# Editing a nanobody against a DUF5753 domain-containing protein

The target was a DUF5753 domain-containing protein from Streptosporangiaceae, possibly a single domain of it. The site combined helical surface with loops bearing an exposed tryptophan, and the binder was a 117-residue nanobody.

Target: MIVPGLLQTEDYARAIFSGKPGITADMVEANVAARMERQHVLDREDGPMIWAVLDEGVLTRPIGSRAVMAGQMARLATLTGHPRVTVQILLQDSWLTTGLQGAFVLANGQSIPDMAYIESVTMSQITADPGRVMETRSRYDMIHGDAQPRRASLNLIRETERQWK

Starting nanobody: QVQLQESGGGLVEAGGSLRLSCLGSGLISSIYRMGWFRQAPGKEREFVASILLIGGNTNYADSVKGRFTISRDNAKNTVYLQMSSLKPEDTAVYYCAGKGHDNSDVWGQGTQVTVSS

Co-folded model of the target and the binder:
Amino acid sequence: MIVPGLLQTEDYARAIFSGKPGITADMVEANVAARMERQHVLDREDGPMIWAVLDEGVLTRPIGSRAVMAGQMARLATLTGHPRVTVQILLQDSWLTTGLQGAFVLANGQSIPDMAYIESVTMSQITADPGRVMETRSRYDMIHGDAQPRRASLNLIRETERQWK
Amino acid sequence: QVQLQESGGGLVEAGGSLRLSCLGSGLISSIYRMGWFRQAPGKEREFVASILLIGGNTNYADSVKGRFTISRDNAKNTVYLQMSSLKPEDTAVYYCAGKGHDNSDVWGQGTQVTVSS
């Protein structure tokens, strides 16, 4: 389980791509550049609304170095201040949570179709297929009630940042 | 690999108290939450309590809220379950569990708790 690509720092993304079997340094840098380019959607004034739910394990799984993880937590905390971005943490506090195996992101806006962003072990998947988007929306609605509220999620992210430093 | 070893089980009278310990060893950094489950004879294993290893968030089953307290000693890689106001229905084998970053579970071998009426 990893941080969704839309929310990754450059260093976090580089650490992820560098871990892929058989990848060259040139391919790592090309993949990092492409991932950072996609994030410019967050800078648009007419950009989409973003809802992200992260398993708590995403915050504690070591990727790269302690500095990379601390920077990634700081980025997540900064994103919670963005007017169109919501980041919430789903706790595994009773082992009863099923169906969430990492993280997912929903995005919608007036100038783009509704989209779901699904992280997998081998690749990130972005889809505007209405059936897949509706399925992800239904999962969000079910899981949103179990996720930590925005302020509690921010506090957990900040505490995790302190532990990585 | 992470290894979990429970201790502190035993026989106790109803209304009494008992403290369980779970010692973690090996690759402790591979887990991010620890907890306790219990299984009475002929019953399914059930959740009792858990604690997030960073930040200290806790959760309890309704049946033990107010009577049991989970805590962690980071220096000793140990998680505790302080049980108070014990009832005969708390009789079970208590298992320590760890939740891994790969969504895997690690289990201890269990410790018997018997509450006599």

Numbering runs sequentially along each chain rather than by an antibody scheme. However plausible, the structures and binding effects here were computed, not measured. Each step edited the template, meaning the best design so far, and only improvements were carried forward.

## 1. Binder positions 52 and 103

Changing leucine 52 to methionine in CDR2 and asparagine 103 to glycine in CDR3 made the modelled interaction stronger. Like leucine, Met52 lay against target Glu56, but its longer, flexible chain also reached Leu59 and Leu156. Gly103 grazed target Gln101, and binder His101 lost hydrogen bonds. Neither edit could be credited alone, and both entered the template.

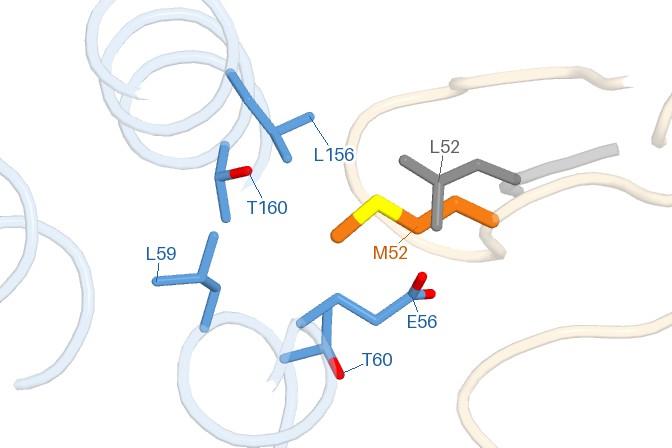
Leucine 52 to methionine near target Glu56, Leu59 and Leu156, with the old side chain gray, the new one orange and target residues blue. Dashes in these pictures mark polar contacts in a single prediction; the discussion ignores those that don't recur across predictions.

## 2. Binder positions 100 and 101

With glycine 100 to alanine and histidine 101 to tyrosine, both in CDR3, the nanobody was predicted to bind more tightly. Tyr101 kept histidine's packing on target Gly57, Thr60 and Arg61, added Met1, and traded a hydrogen bond to Gly57 for bonds to Thr60 and the Thr60–Arg61 backbone. Position 100 made no steady contact either way, though alanine may have stiffened the loop. Both edits were kept.

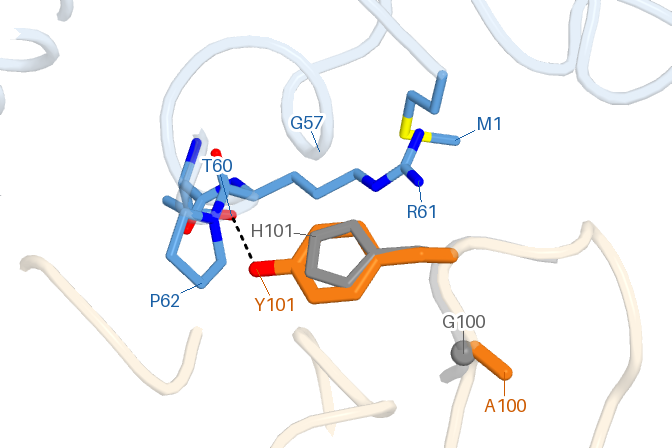
Histidine 101 to tyrosine and glycine 100 to alanine near target Met1, Thr60 and Arg61.

## 3. Binder position 55

The modelled interaction got stronger with glycine 55 to leucine in CDR2. Glycine had only brushed target Gln163, whereas leucine rested on Glu159 and Thr160, probably covering the nonpolar parts of these helical side chains. This became the template.

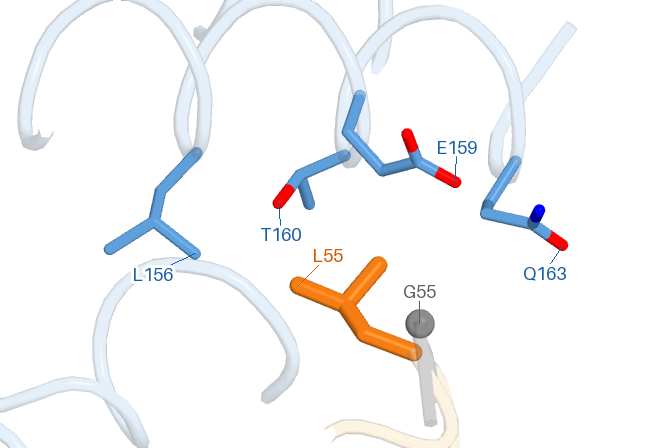
Glycine 55 to leucine beside target Glu159, Thr160 and Gln163.

## 4. Binder position 32

Tyrosine 32 to arginine, in CDR1, made the modelled interaction much weaker. Tyrosine had hydrogen-bonded to target Asp55 while covering Met1, Glu56, Gly57 and Gln92. Arginine formed salt bridges with Asp55 and Glu56 but packed only against Met1. Complementary charge apparently could not replace the broad ring.

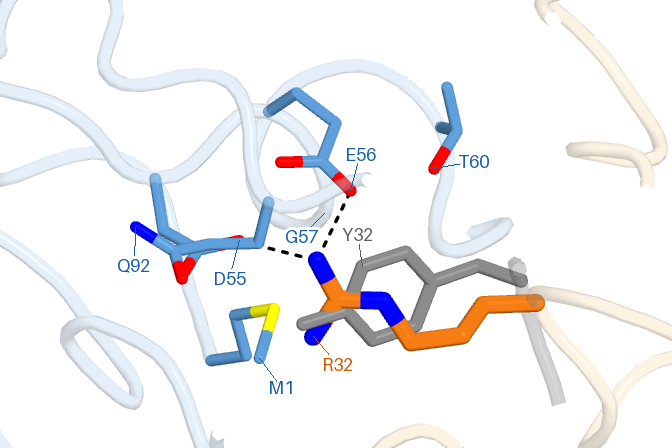
Tyrosine 32 to arginine near target Met1, Asp55 and Glu56.

## 5. Binder position 50

After serine 50 to leucine in CDR2, the design was predicted to bind far more weakly. Leucine still met target Trp95 but lost serine's hydrogen bond to the Asp93 backbone, and binder Arg33 and Phe47 slipped off Asp93. A small polar group seemed to fit better.

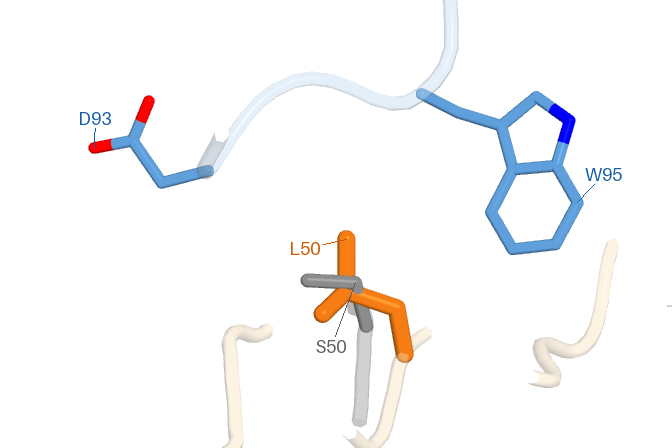
Serine 50 to leucine beside target Asp93 and Trp95.

## 6. Binder positions 32 and 59

Combining tyrosine 32 to glutamate in CDR1 with asparagine 59 to serine in CDR2 left the modelled interaction much weaker. Glu32 held only a hydrogen bond to the target's Gly57 backbone, and placed negative charge near Asp55 and Glu56. The shorter Ser59 lost asparagine's bond to the target's Asp93 backbone. Binder Arg33 also lost its salt bridge to Glu56.

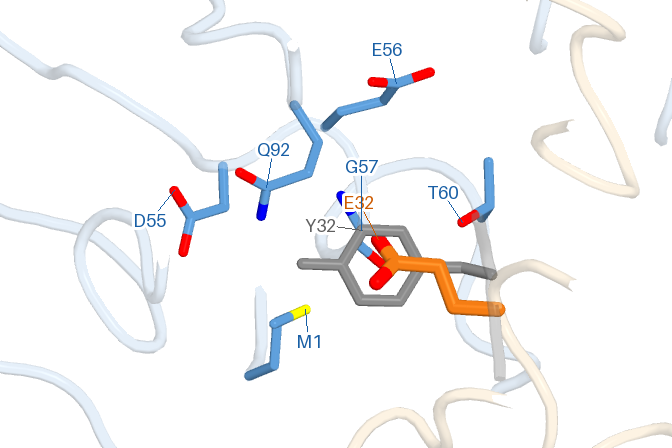
Tyrosine 32 to glutamate near target Asp55, Glu56 and Gly57.

## 7. Binder positions 50 and 59

The CDR2 pair serine 50 to arginine and asparagine 59 to tyrosine was predicted to bind far more weakly. Arg50 bonded to the target's Gln92 backbone and Tyr59 lay against Asp93 and Ser94, but neither kept its predecessor's bond to the Asp93 backbone. The added bulk may have crowded this loop.

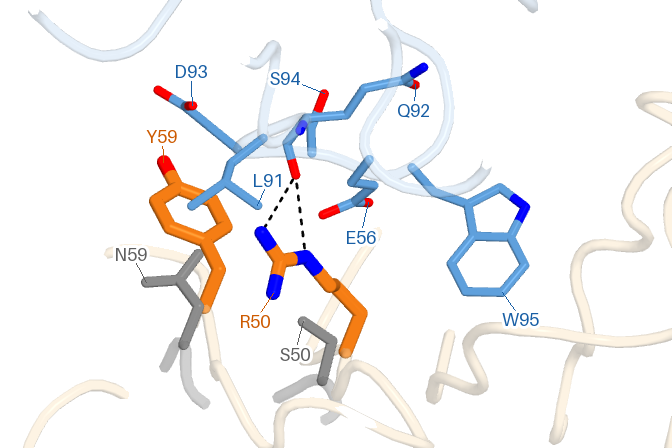
Serine 50 to arginine and asparagine 59 to tyrosine near target Gln92, Asp93 and Ser94.

## 8. Binder positions 55 and 105

The modelled interaction got much weaker with leucine 55 to isoleucine in CDR2 and aspartate 105 to glutamine in CDR3. Ile55, branched nearer its backbone, stayed on target Thr160 but swapped Glu159 for Thr60. Gln105 touched target Trp95 without aspartate's hydrogen bond. Either change could have been responsible.

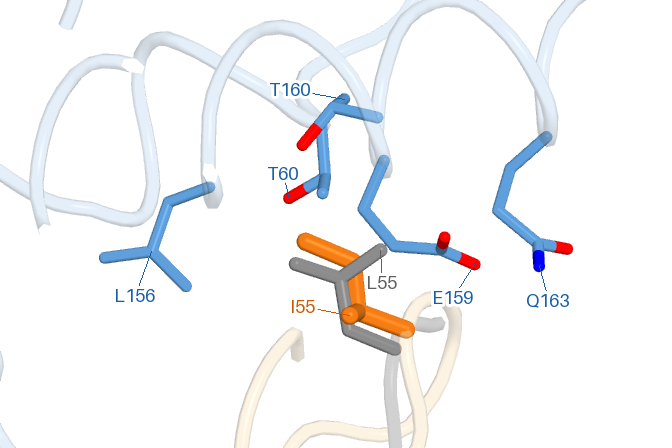
Leucine 55 to isoleucine near target Thr60, Glu159 and Thr160.

## 9. Binder positions 32 and 99

Tyrosine 32 to glutamine in CDR1, with lysine 99 to leucine in CDR3, gave a far weaker modelled interaction. Gln32 merely skimmed the surface that the ring had covered. Leu99 kept target Trp95 but, being shorter than lysine, perhaps could not reach Gln92.

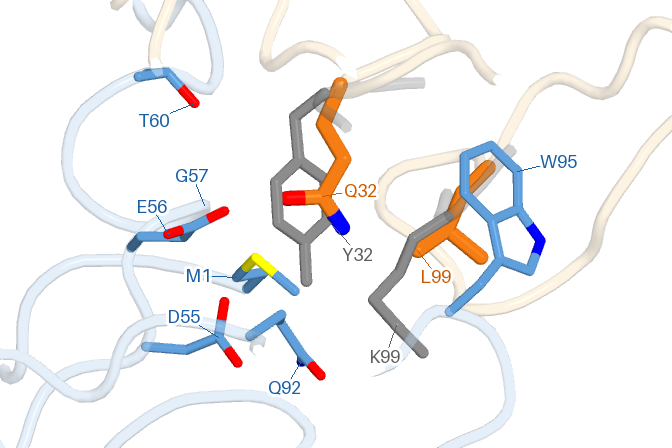
Tyrosine 32 to glutamine and lysine 99 to leucine near target Asp55, Gln92 and Trp95.

## 10. Binder position 35

With glycine 35 to methionine in CDR1, the nanobody was predicted to bind much more weakly. Glycine had sat just within reach of target Trp95, and the variant could not be placed reliably. Methionine probably filled space that the tryptophan needed.

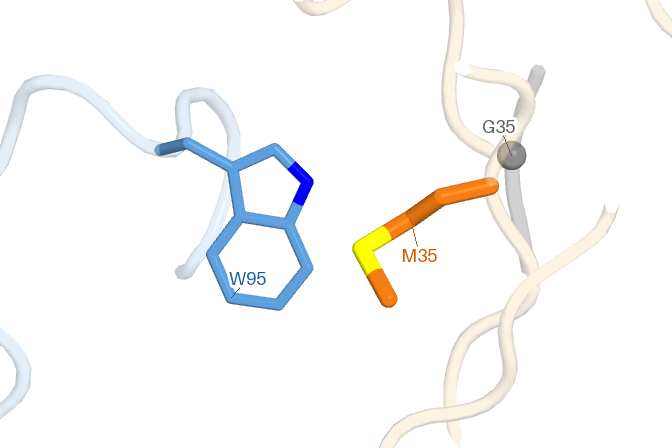
Glycine 35 to methionine beside target Trp95.

## 11. Binder position 103

Glycine 103 to lysine in CDR3 left the modelled interaction about the same. Where glycine had grazed target Gln101, lysine packed against it and bonded to its backbone. These added contacts brought no clear benefit, so the template kept glycine.

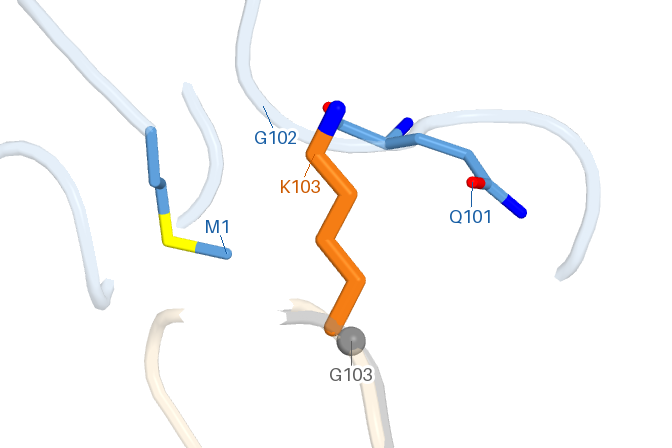
Glycine 103 to lysine near target Gln101 and Gly102.

## 12. Binder positions 52 and 103

Reverting methionine 52 to leucine in CDR2, alongside glycine 103 to glutamate in CDR3, made the modelled interaction far weaker. The old residues had touched target Glu56 and, faintly, Gln101, but no dependable arrangement emerged for the variant. Since the starting design had accommodated leucine, the new negative charge was a suspect, though never tested alone.

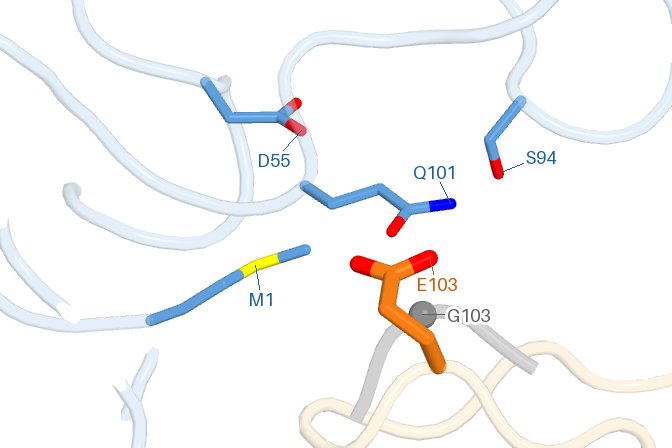
Glycine 103 to glutamate near target Asp55, Ser94 and Gln101.

## 13. Binder position 101

The CDR3 edit tyrosine 101 to valine was predicted to bind far more weakly, with no trustworthy binding geometry. Short and nonpolar, valine presumably could neither span target Gly57, Thr60 and Arg61 nor replace tyrosine's hydrogen bonding.

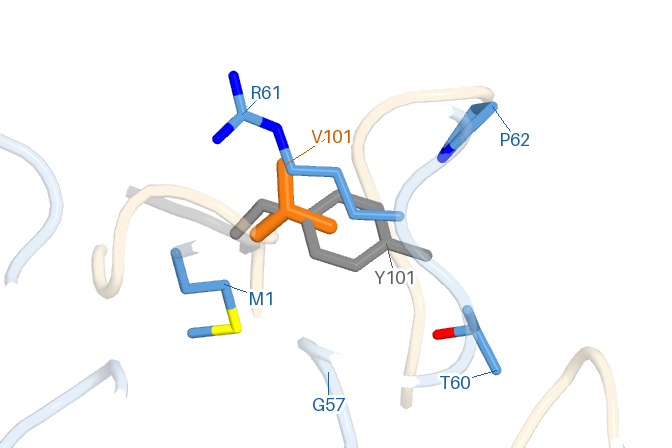
Tyrosine 101 to valine, overlaid on the template's pose, near target Gly57, Thr60 and Arg61.

## 14. Binder positions 33 and 99

Arginine 33 to tyrosine in CDR1 plus lysine 99 to leucine in CDR3 produced a much weaker modelled interaction. The variant's position was uncertain. Both original residues had lain against target Gln92 and Trp95, and Arg33 had formed a salt bridge with Glu56. Removing positive charges from this acidic neighbourhood plausibly contributed.

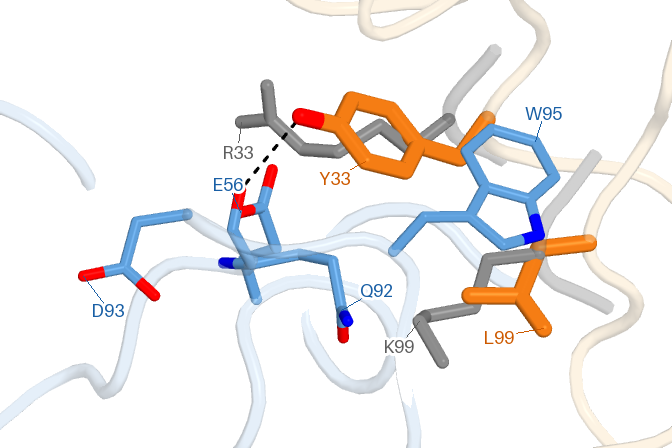
Arginine 33 to tyrosine and lysine 99 to leucine near target Glu56, Gln92 and Trp95.

## 15. Binder position 101

The modelled interaction became far weaker with tyrosine 101 to aspartate in CDR3. Asp101 touched target Arg61 and made a backbone-to-backbone bond with Met1, but gave up tyrosine's hydrogen bonds and its coverage of Gly57 and Thr60. As with valine, the side chain was probably too small.

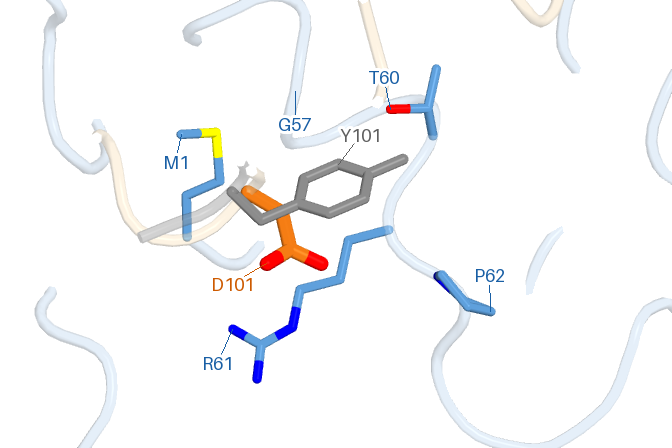
Tyrosine 101 to aspartate near target Met1, Thr60 and Arg61.

## 16. Binder positions 33 and 98

A design with arginine 33 to threonine in CDR1 and glycine 98 to isoleucine in CDR3 was predicted to bind much more weakly. It found no convincing placement. Threonine could not supply the salt bridge to target Glu56, and isoleucine may have crowded Trp95, which glycine had only brushed.

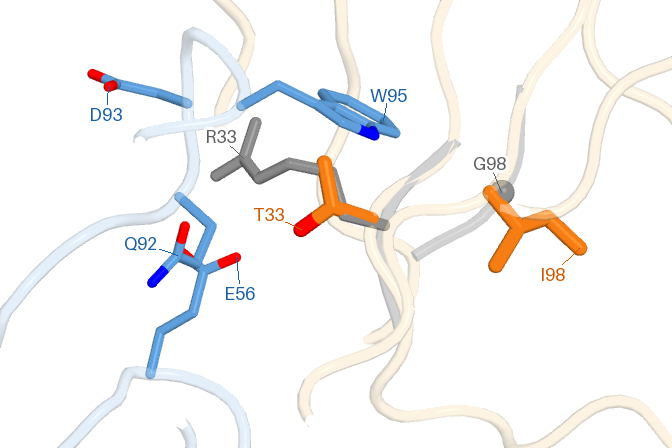
Arginine 33 to threonine and glycine 98 to isoleucine, overlaid on the template's pose, near target Glu56 and Trp95.

## 17. Binder positions 32 and 59

Tyrosine 32 to lysine in CDR1, paired with asparagine 59 to aspartate in CDR2, made the modelled interaction much weaker. Lys32 replaced the ring's broad contact with just a hydrogen bond to target Gln92. Asp59 touched target Asp93 and Ser94 but, lacking asparagine's amide donor, lost the backbone bond and brought like charges together.

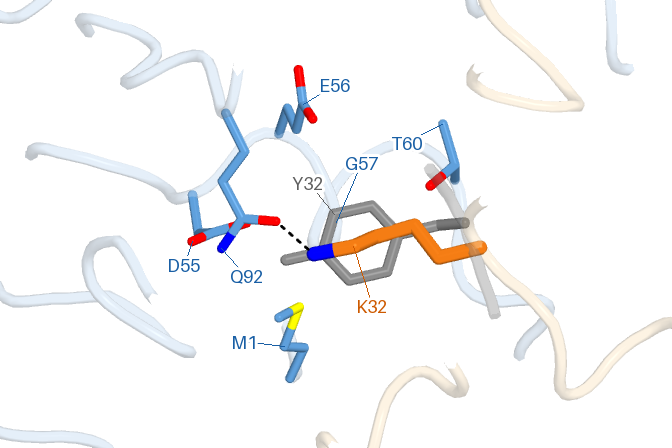
Tyrosine 32 to lysine near target Asp55, Glu56 and Gln92.

## What the predictions favored

The best design came from step 3 and carried Met52, Leu55, Ala100, Tyr101 and Gly103. It was predicted to bind far more tightly than the start, with a confidently modelled interface.

Final nanobody: QVQLQESGGGLVEAGGSLRLSCLGSGLISSIYRMGWFRQAPGKEREFVASIMLILGNTNYADSVKGRFTISRDNAKNTVYLQMSSLKPEDTAVYYCAGKAYDGSDVWGQGTQVTVSS

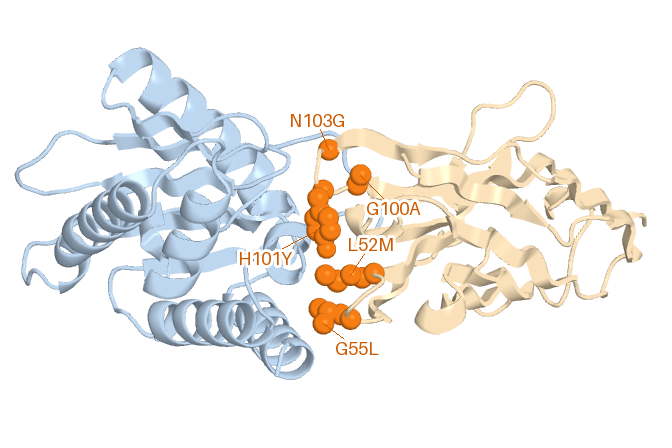
The final complex, with the target pale blue, the binder pale orange and side chains differing from the start as orange spheres.

Along the target's helices, the predictions favored broad coverage: binder Tyr32 over Glu56 and Gly57, Tyr101 over Thr60 and Arg61, Met52 against Glu56, and nonpolar Ile54 and Leu55 over Thr60 and the Glu159–Gln163 stretch. Binder Arg33 supplied the positive partner for target Glu56.

Target Trp95 was enclosed by binder Arg33, Phe37, Ser50 and Lys99, with a hydrogen bond from Asp105, and appeared to need the room left by Gly35 and perhaps Gly98. Compact polar residues, binder Ser50 and Asn59, suited the target's Asp93 backbone.

The predictions argued against replacing either tyrosine with the non-aromatic residues tried, adding bulk around target Trp95 and, less certainly, removing positive or adding negative charge near the acidic patch. New salt bridges or hydrogen bonds did not make up for lost packing.